Side-chain swaps in a minibinder against a Mycobacteroides cell entry protein

The starting design was a 65-residue minibinder, two helices joined by a loop, and modelling found no convincing way for it to sit on its target, a mammalian cell entry protein from Mycobacteroides (possibly just one domain). All structures here were computed, and every outcome reflects a modelled interface rather than a measurement.

Target: MIAVVALVLSVLVITGHHRQVARDRYDARVLDTAVTWVDALVNMKKDNIDASVQTLQDGTAGQLSDHLGEMIAGVVKLARTVDADAAGEIDSVAIDRRGAKIPGEDIGLPSVERIDRVMVVATSVTRDVNASAKVNQWHLRLAVSKVGDQLLVTGLELL

Starting binder: EEEEEEEDKKKKLLEEKKEFLEEFKKFFEDFKEKFEKGHFSESLKSLFEIFLEQAISFLEAALER

A model of the two together, with the target as the first chain:
């Protein structure tokens, strides 16, 4: 059994090969957007926290972006005060739903062309210099929106 | 060499951490109150929950030693 949707290739030859390649490239951009954003979220370390904050803020749009800075500032100050780091990794990522606007999440972005939903599972380990550790596993659903030529996170659900 | 003076410095540091934690707690309580009174999206609620859990994780790591 081929356990992968790779059998889609059997259909490409007939009618939509070039369109399918473009969709595959777009899907890869959507997944990369979600992974990059979540990776910054779960990997807040003393030595890269400013870069992580910038990645999160630059990759977010809409009302989610408006409040992100306030919440990040609190977590950053705490992480520096207690001298603790989070290290995480993405366990899995998959597109859950393609090409739909999410009603009720259309905030402040009337030019959104397309919204895709991405499921991300990630694990983070938070520890101080003395090796006490706290492990979190996150099951996230992200809304990745196309705004002009950019893909930005505009919605987030913790499952 | 004075143990009393060293213990006063530890008390000061602990008080500074407690003041920071109270300010941080007040910030989250104020934000939570806005959620209860306002019609915030599920995305904002989820974002708040994630950052709250991260803050708790940092505090637990720091206090467990």
């Amino acid at each position: 059994m081929i356990a992968v949707v790779a059998l889609v290739l059997s259909v490409l030859v007939i009618t939509g090969h070039h369109r399918q390649v473009a969709r595959d490239r777009y899907d890869a951009r959507v997944l990369d957007t979600a992974v990059t954003w979540v990776d910054a979220l779960v990997n807040m370390k003393k030595d890269n926290i400013d870069a992580s904050v910038q990645t999160l803020q630059d990759g977010t749009a809409g009302q989610l972006s408006d409040h992100l800075g306030e919440m990040i500032a609190g977590v950053v100050k705490l992480a520096r005060t207690v001298d603790a780091d989070a290290a995480g990794e993405i366990d899995s990522v998959a597109i859950d739903r393609r090409g739909a606007k999410i009603p009720g999440e259309d905030i402040g972005l009337p030019s959104v062309e397309r919204i895709d939903r991405v499921m991300v599972v990630a694990t983070s380990v938070t520890r101080d210099v003395n090796a006490s550790a706290k492990v979190n596993q996150w099951h996230l659903r992200l809304a990745v929106s196309k705004v002009g030529d950019q893909l930005l996170v505009t919605g987030l659900e913790l499952l | 060499e004075e143990e009393e003076e060293e213990e006063d410095k530890k008390k000061k540091l602990l008080e500074e951490k407690k003041e920071f934690l109270e300010e941080f707690k007040k910030f989250f309580e104020d934000f939570k109150e806005k959620f209860e009174k306002g019609h915030f999206s599920e995305s904002l609620k989820s974002l708040f929950e994630i950052f709250l859990e991260q803050a708790i994780s940092f505090l637990e790591a720091a206090l467990e030693r």

Each step made swaps in the parent, meaning the best binder so far.

1. The predicted binding outlook for F31K, I50N and A62V was negative. Neither parent nor variant settled into a trustworthy pose, so contacts could not explain it. Two swaps replaced hydrophobic side chains with polar ones, which may have removed useful packing surface.

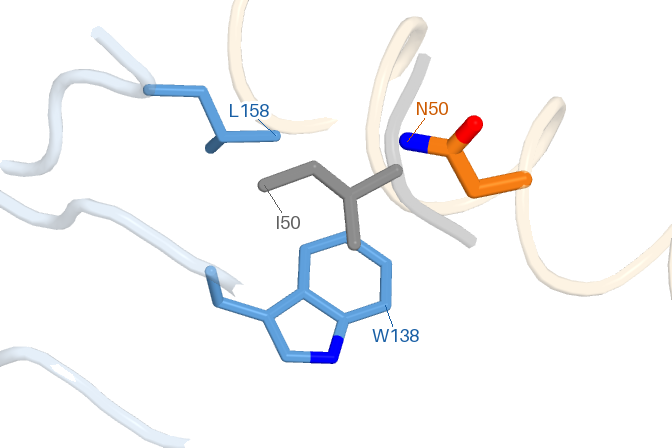
I50N near target W138 and L158, with the old binder laid onto the new pose, the old side chain gray, the new one orange and target residues blue. Throughout, dashed lines are the polar contacts of just the one model drawn; some don't hold up in repeat predictions, and the text doesn't count them.

2. The binder bearing F20M, E42Q and E53Q was predicted to stick about as well as the parent. In its model, M20 lay against target T81, Q53 rested on target W138 and Q42 grazed target L156. These contacts brought no clear advantage, and the parent stayed.

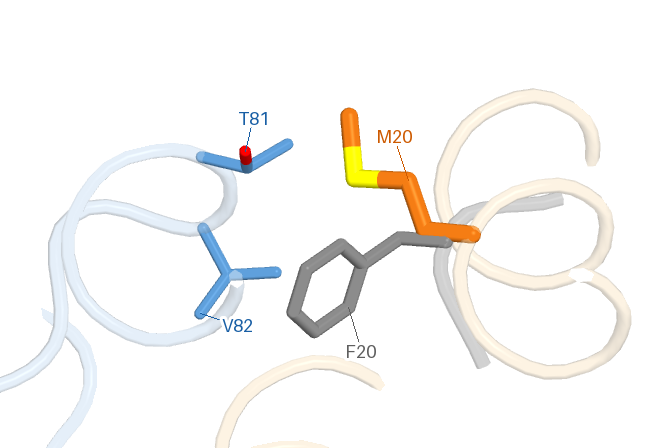
F20M near target T81 and V82, with the old binder laid onto the new pose.

3. Against the parent, the K17R and I56E variant tied on predicted affinity. One swap preserved a positive charge on the first helix and the other added an acid to the second. The placement remained uncertain, and neither was kept.

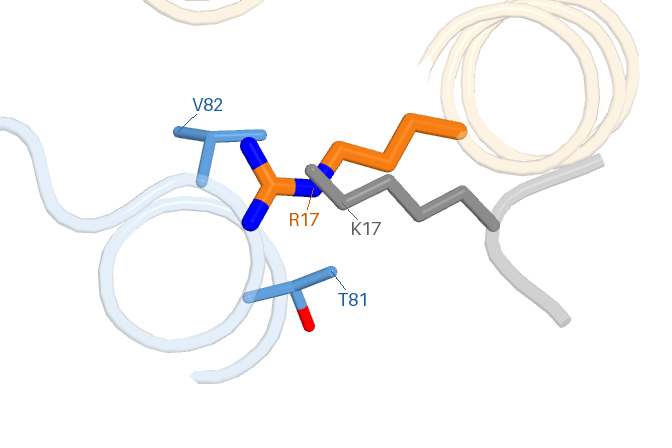
K17R with target T81 and V82.

4. For L59I, the computed outlook was neutral. The new isoleucine, on the second helix, leaned on target L78. That was a natural hydrophobic pairing, but not enough to displace the parent.

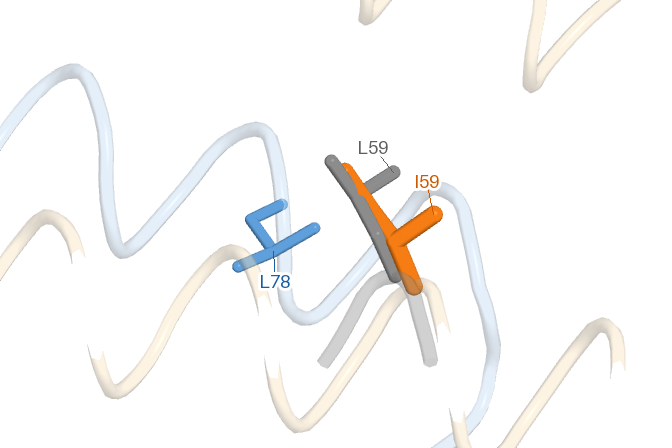
L59I with target L78.

5. With F20L, I50T and S57P, the binder was expected to stick less well than the parent. There was still no reliable pose to interpret. Proline lacks the backbone NH a helix needs, so P57 was one suspect, and the more polar T50 was another.

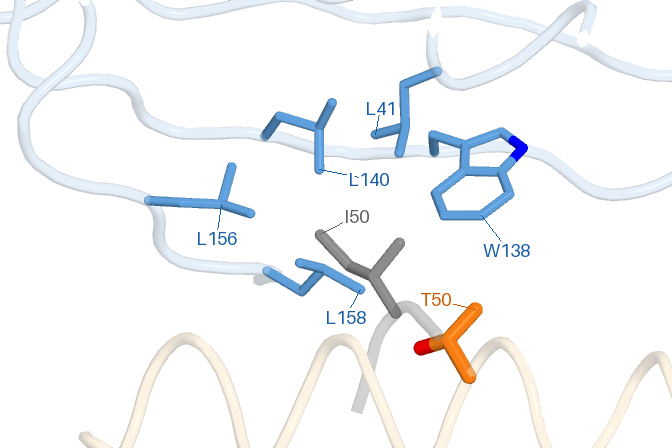
I50T with target L41, W138, L140, L156 and L158.

6. The F24N and L47S variant drew level with the parent on modelled affinity. N24 only brushed target K77, while S47 touched target M71 and hydrogen-bonded to the backbone of target L156. Those polar bonds may have offset the lost hydrophobic bulk, though the unplaced parent allowed no direct comparison. The parent stayed.

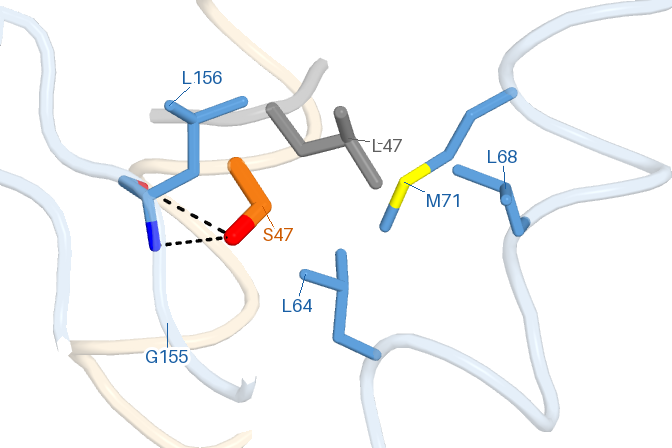
L47S with target L64, L68, M71, G155 and L156.

7. S46T, L47G, F51R and E60K had an unfavorable predicted outlook. No dependable pose emerged to explain why. Glycine tends to loosen a helix, and arginine put a charge where an aromatic ring had been, but the four swaps could not be separated.

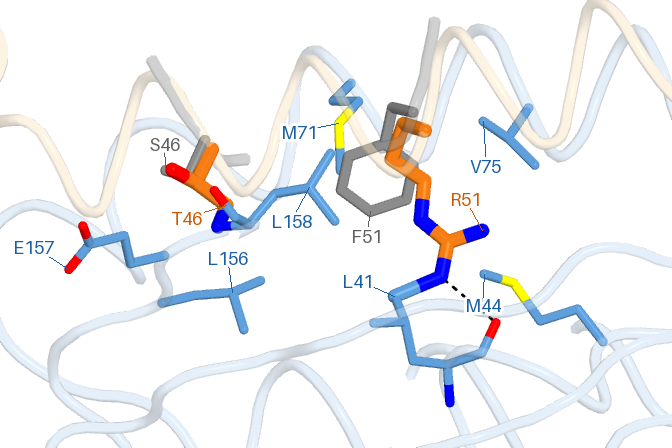
F51R and S46T with target L41, M44, M71, V75 and L156 to L158.

8. The binder carrying A61V was predicted to hold the target better than the parent, and became the new parent. The design now had a credible pose, with V61, near the end of the second helix, packed against target T126, R127 and D128. This swap came alone, and valine's extra methyl groups probably helped seat that end of the helix on the target's strand and adjoining loop.

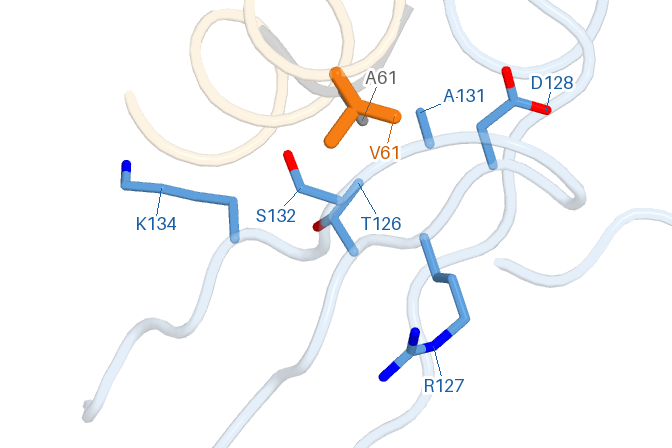
A61V with target T126, R127, D128, A131, S132 and K134.

9. Against this parent, the S43L and L47I variant lost on predicted affinity. S43 had hydrogen-bonded to the backbone of target P103 and L156, while L47 had nestled among target L64, L68, M71 and L156. The variant had no reliable pose. Leucine could not replace serine's hydroxyl, and isoleucine's earlier branching may have fitted poorly.

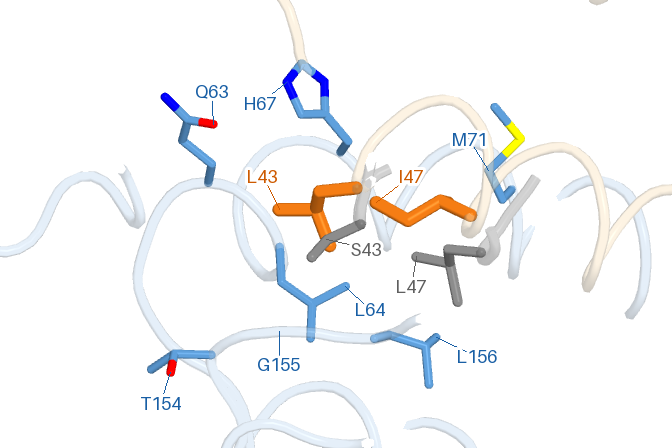
S43L and L47I with target Q63, L64, H67, M71 and T154 to L156.

10. The modelled outlook for L44A was neutral. L44 had covered target Q63, L64 and H67, whereas alanine scarcely reached target L64. Elsewhere, binder E53 gained a hydrogen bond to target W138, and V61 reached target S132. Bulk at position 44 seemed dispensable, but the parent kept its leucine.

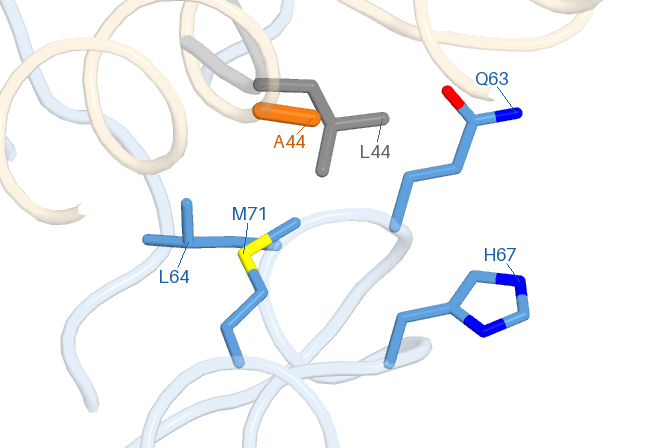
L44A with target Q63, L64, H67 and M71.

11. The binder bearing F27I, F51L, E53R and L59I was predicted to stick better than the parent, and all four were carried forward. L51 kept the phenylalanine's contacts with target M71, I72 and V75 but gave up target L41 and L68. R53 lay on target W138, as the glutamate had, and also reached target N136. I59 stayed on target L78, and position 27 went from slight contact to nothing steady. Binder F24 and F28 gained packing on the target helix spanning G74 to K77. Arginine pairs well with tryptophan, and the smaller side chains may have let the helices settle, but no swap could be credited individually.

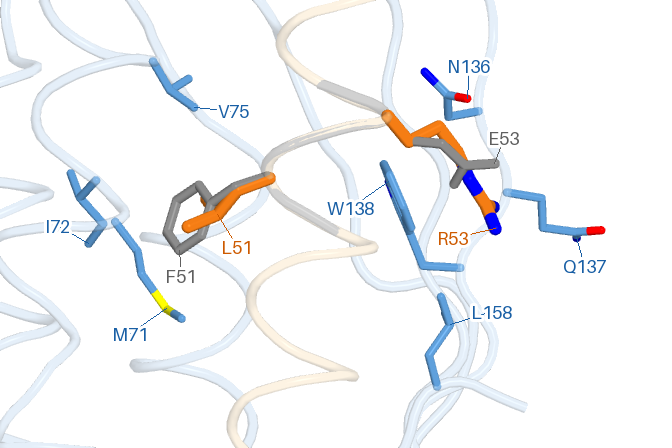
F51L and E53R with target M71, I72, V75, N136, Q137, W138 and L158.

12. The F58E, E60I and E64V variant fell behind the parent on computed affinity. F58 had filled a broad site formed by target M44, L78, A79, V82, A84, D85, A86 and T126. E60 had made a salt bridge with target K134, and E64 a hydrogen bond with target S132. The pose became uncertain, plausibly because a charge now faced a largely hydrophobic site while hydrophobic side chains faced polar partners.

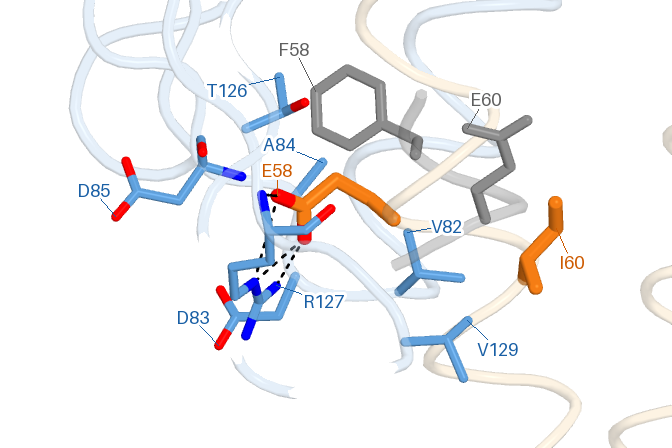
F58E and E60I with target V82 to D85, T126, R127 and V129.

13. For F24L and A55M, the predicted outlook was positive, and both joined the parent. Position 24 moved from target K77 and L78 to target L78, T81 and V82. M55 packed against target V75 and L78, which alanine had hardly reached. Binder I27 now met target K77, L78 and T81, while F28 left target G74 and V75. Together, the two aliphatic side chains seemed to fit this target helix more snugly.

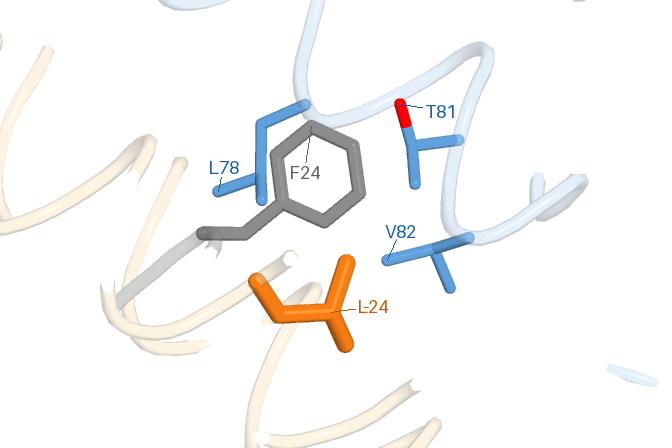
F24L with target L78, T81 and V82, the old binder laid onto the new pose.

14. With F20L, F58P, E64Q and R65N, the binder was predicted to stick far worse than the parent. L20 stayed on target T81, but P58 retained only target A84 and T126 from the phenylalanine's site. Q64 lost the bonds to target S132 and K134, and N65 lost arginine's hold on target V82, D83 and D128. The pose shifted, probably because this end of the binder had lost both packing and polar anchoring.

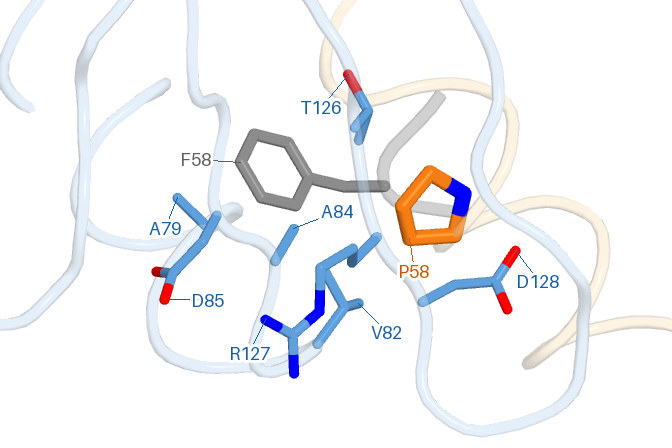
F58P with target A79, V82, A84, D85 and T126 to D128.

15. Against the parent, the E23H and F58D variant lost on modelled affinity. H23 touched target T81 just as the glutamate had. D58 reached only target L78 and V82, leaving most of the ring's site empty, and binder L24 slipped off target T81 and V82. A short acid in hydrophobic surroundings was the likelier cause, though it was not tested alone.

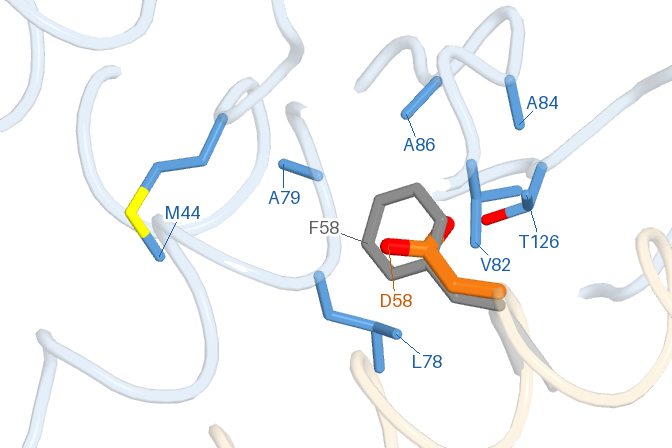
F58D with target M44, L78, A79, V82, A84, A86 and T126.

16. F35M and S57G had a strongly negative predicted outlook. In the binder's loop, F35 had rested on target E70 and M71, but methionine merely skimmed M71. S57 had packed on target T126 and hydrogen-bonded to target N136, and glycine lost that bond and most of the packing. Binder L24 and I27 also left target T81. Weakening two distant contact points, and perhaps the helix itself, could account for the drop.

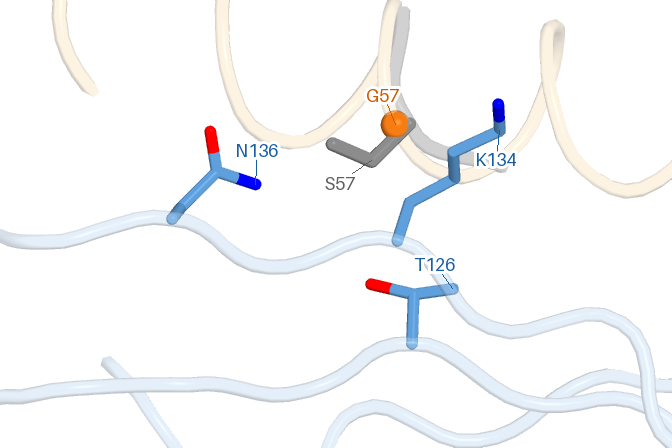
S57G with target T126, K134 and N136.

17. The binder bearing R65N alone was expected to stick far worse than the parent. The terminal arginine had packed on target V82, hydrogen-bonded to the backbone of target V82 and D83, and formed a salt bridge with target D128. Asparagine bonded to target D128 and N130 instead. It apparently lacked the reach and charge to tie the two target regions together, which may also explain much of step 14.

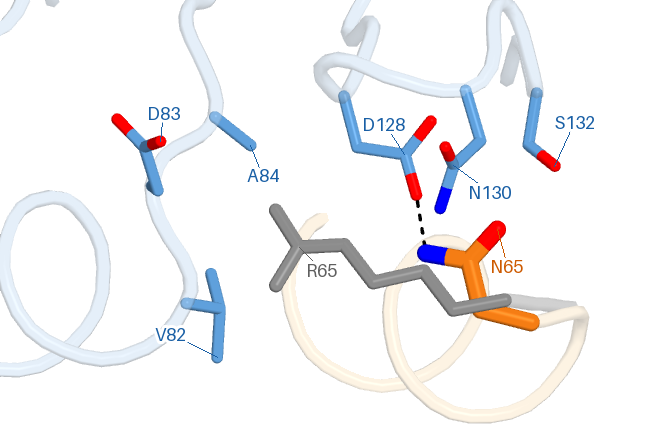
R65N with target V82, D83, A84, D128, N130 and S132.

18. Against the parent, the K37P, F48Y and I50V variant won on predicted affinity and was kept. Loop position 37 made no steady contact before or after, and Y48 sat on target M71 as phenylalanine had. V50 held on to target L41, W138 and L158 but released L140 and L156, while binder F58 gained target A86. The contacts did not clearly explain the gain, though proline may have stiffened the loop.

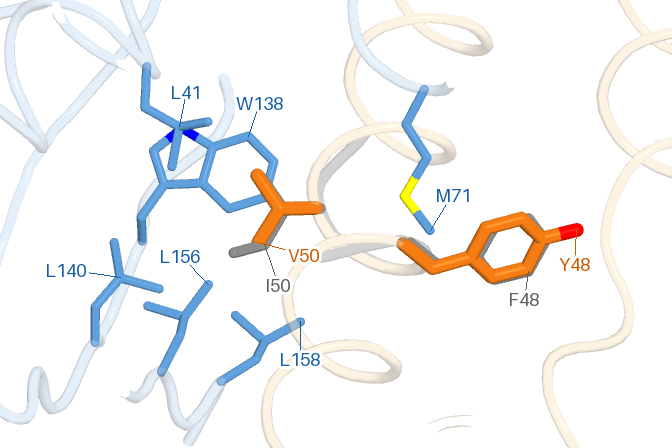
I50V and F48Y with target L41, M71, W138, L140, L156 and L158.

That last variant was the best overall, with a confidently modelled interface and predicted binding far better than the start's. It carried F24L, F27I, K37P, F48Y, I50V, F51L, E53R, A55M, L59I and A61V.

Final binder: EEEEEEEDKKKKLLEEKKEFLEELKKIFEDFKEKFEPGHFSESLKSLYEVLLRQMISFIEVALER

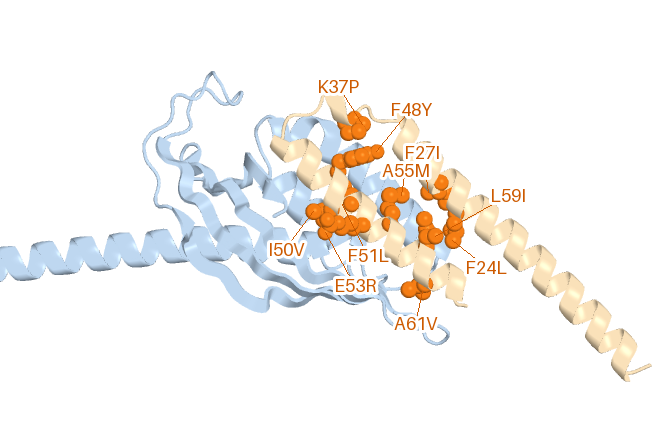
The final complex, with the target pale blue, the binder pale orange and side chains that differ from the start as orange spheres.

The predictions favored a hydrophobic face laid along the target's helical stretch from H67 to V82. Binder L24, I27, L51, M55 and I59 supplied aliphatic packing there, while F31, F35, F40, L47 and Y48 surrounded target M71. Binder F58 filled the site between target M44, L78 and A84, and V50 sat against target L41, W138 and L158. Bigger was not always better, since several winning sets included smaller hydrophobic side chains and position 44 tolerated alanine.

Along the target's strands and loops, the models favored small hydroxyl side chains at binder 43, 46 and 57, bonding to the backbone of target L156 and L158 and to target N136. They also favored valine at 61 against target T126, and a long, positive arginine at 65 spanning target V82, D83 and D128. Single swaps supported those last two most directly.

The clearest thing to avoid was trading R65 for a short, neutral side chain. Acids or proline at 58, glycine or proline at 57, polar residues at 50, arginine at 51 and leucine at 43 also appeared only in variants predicted to bind worse, though always alongside other swaps.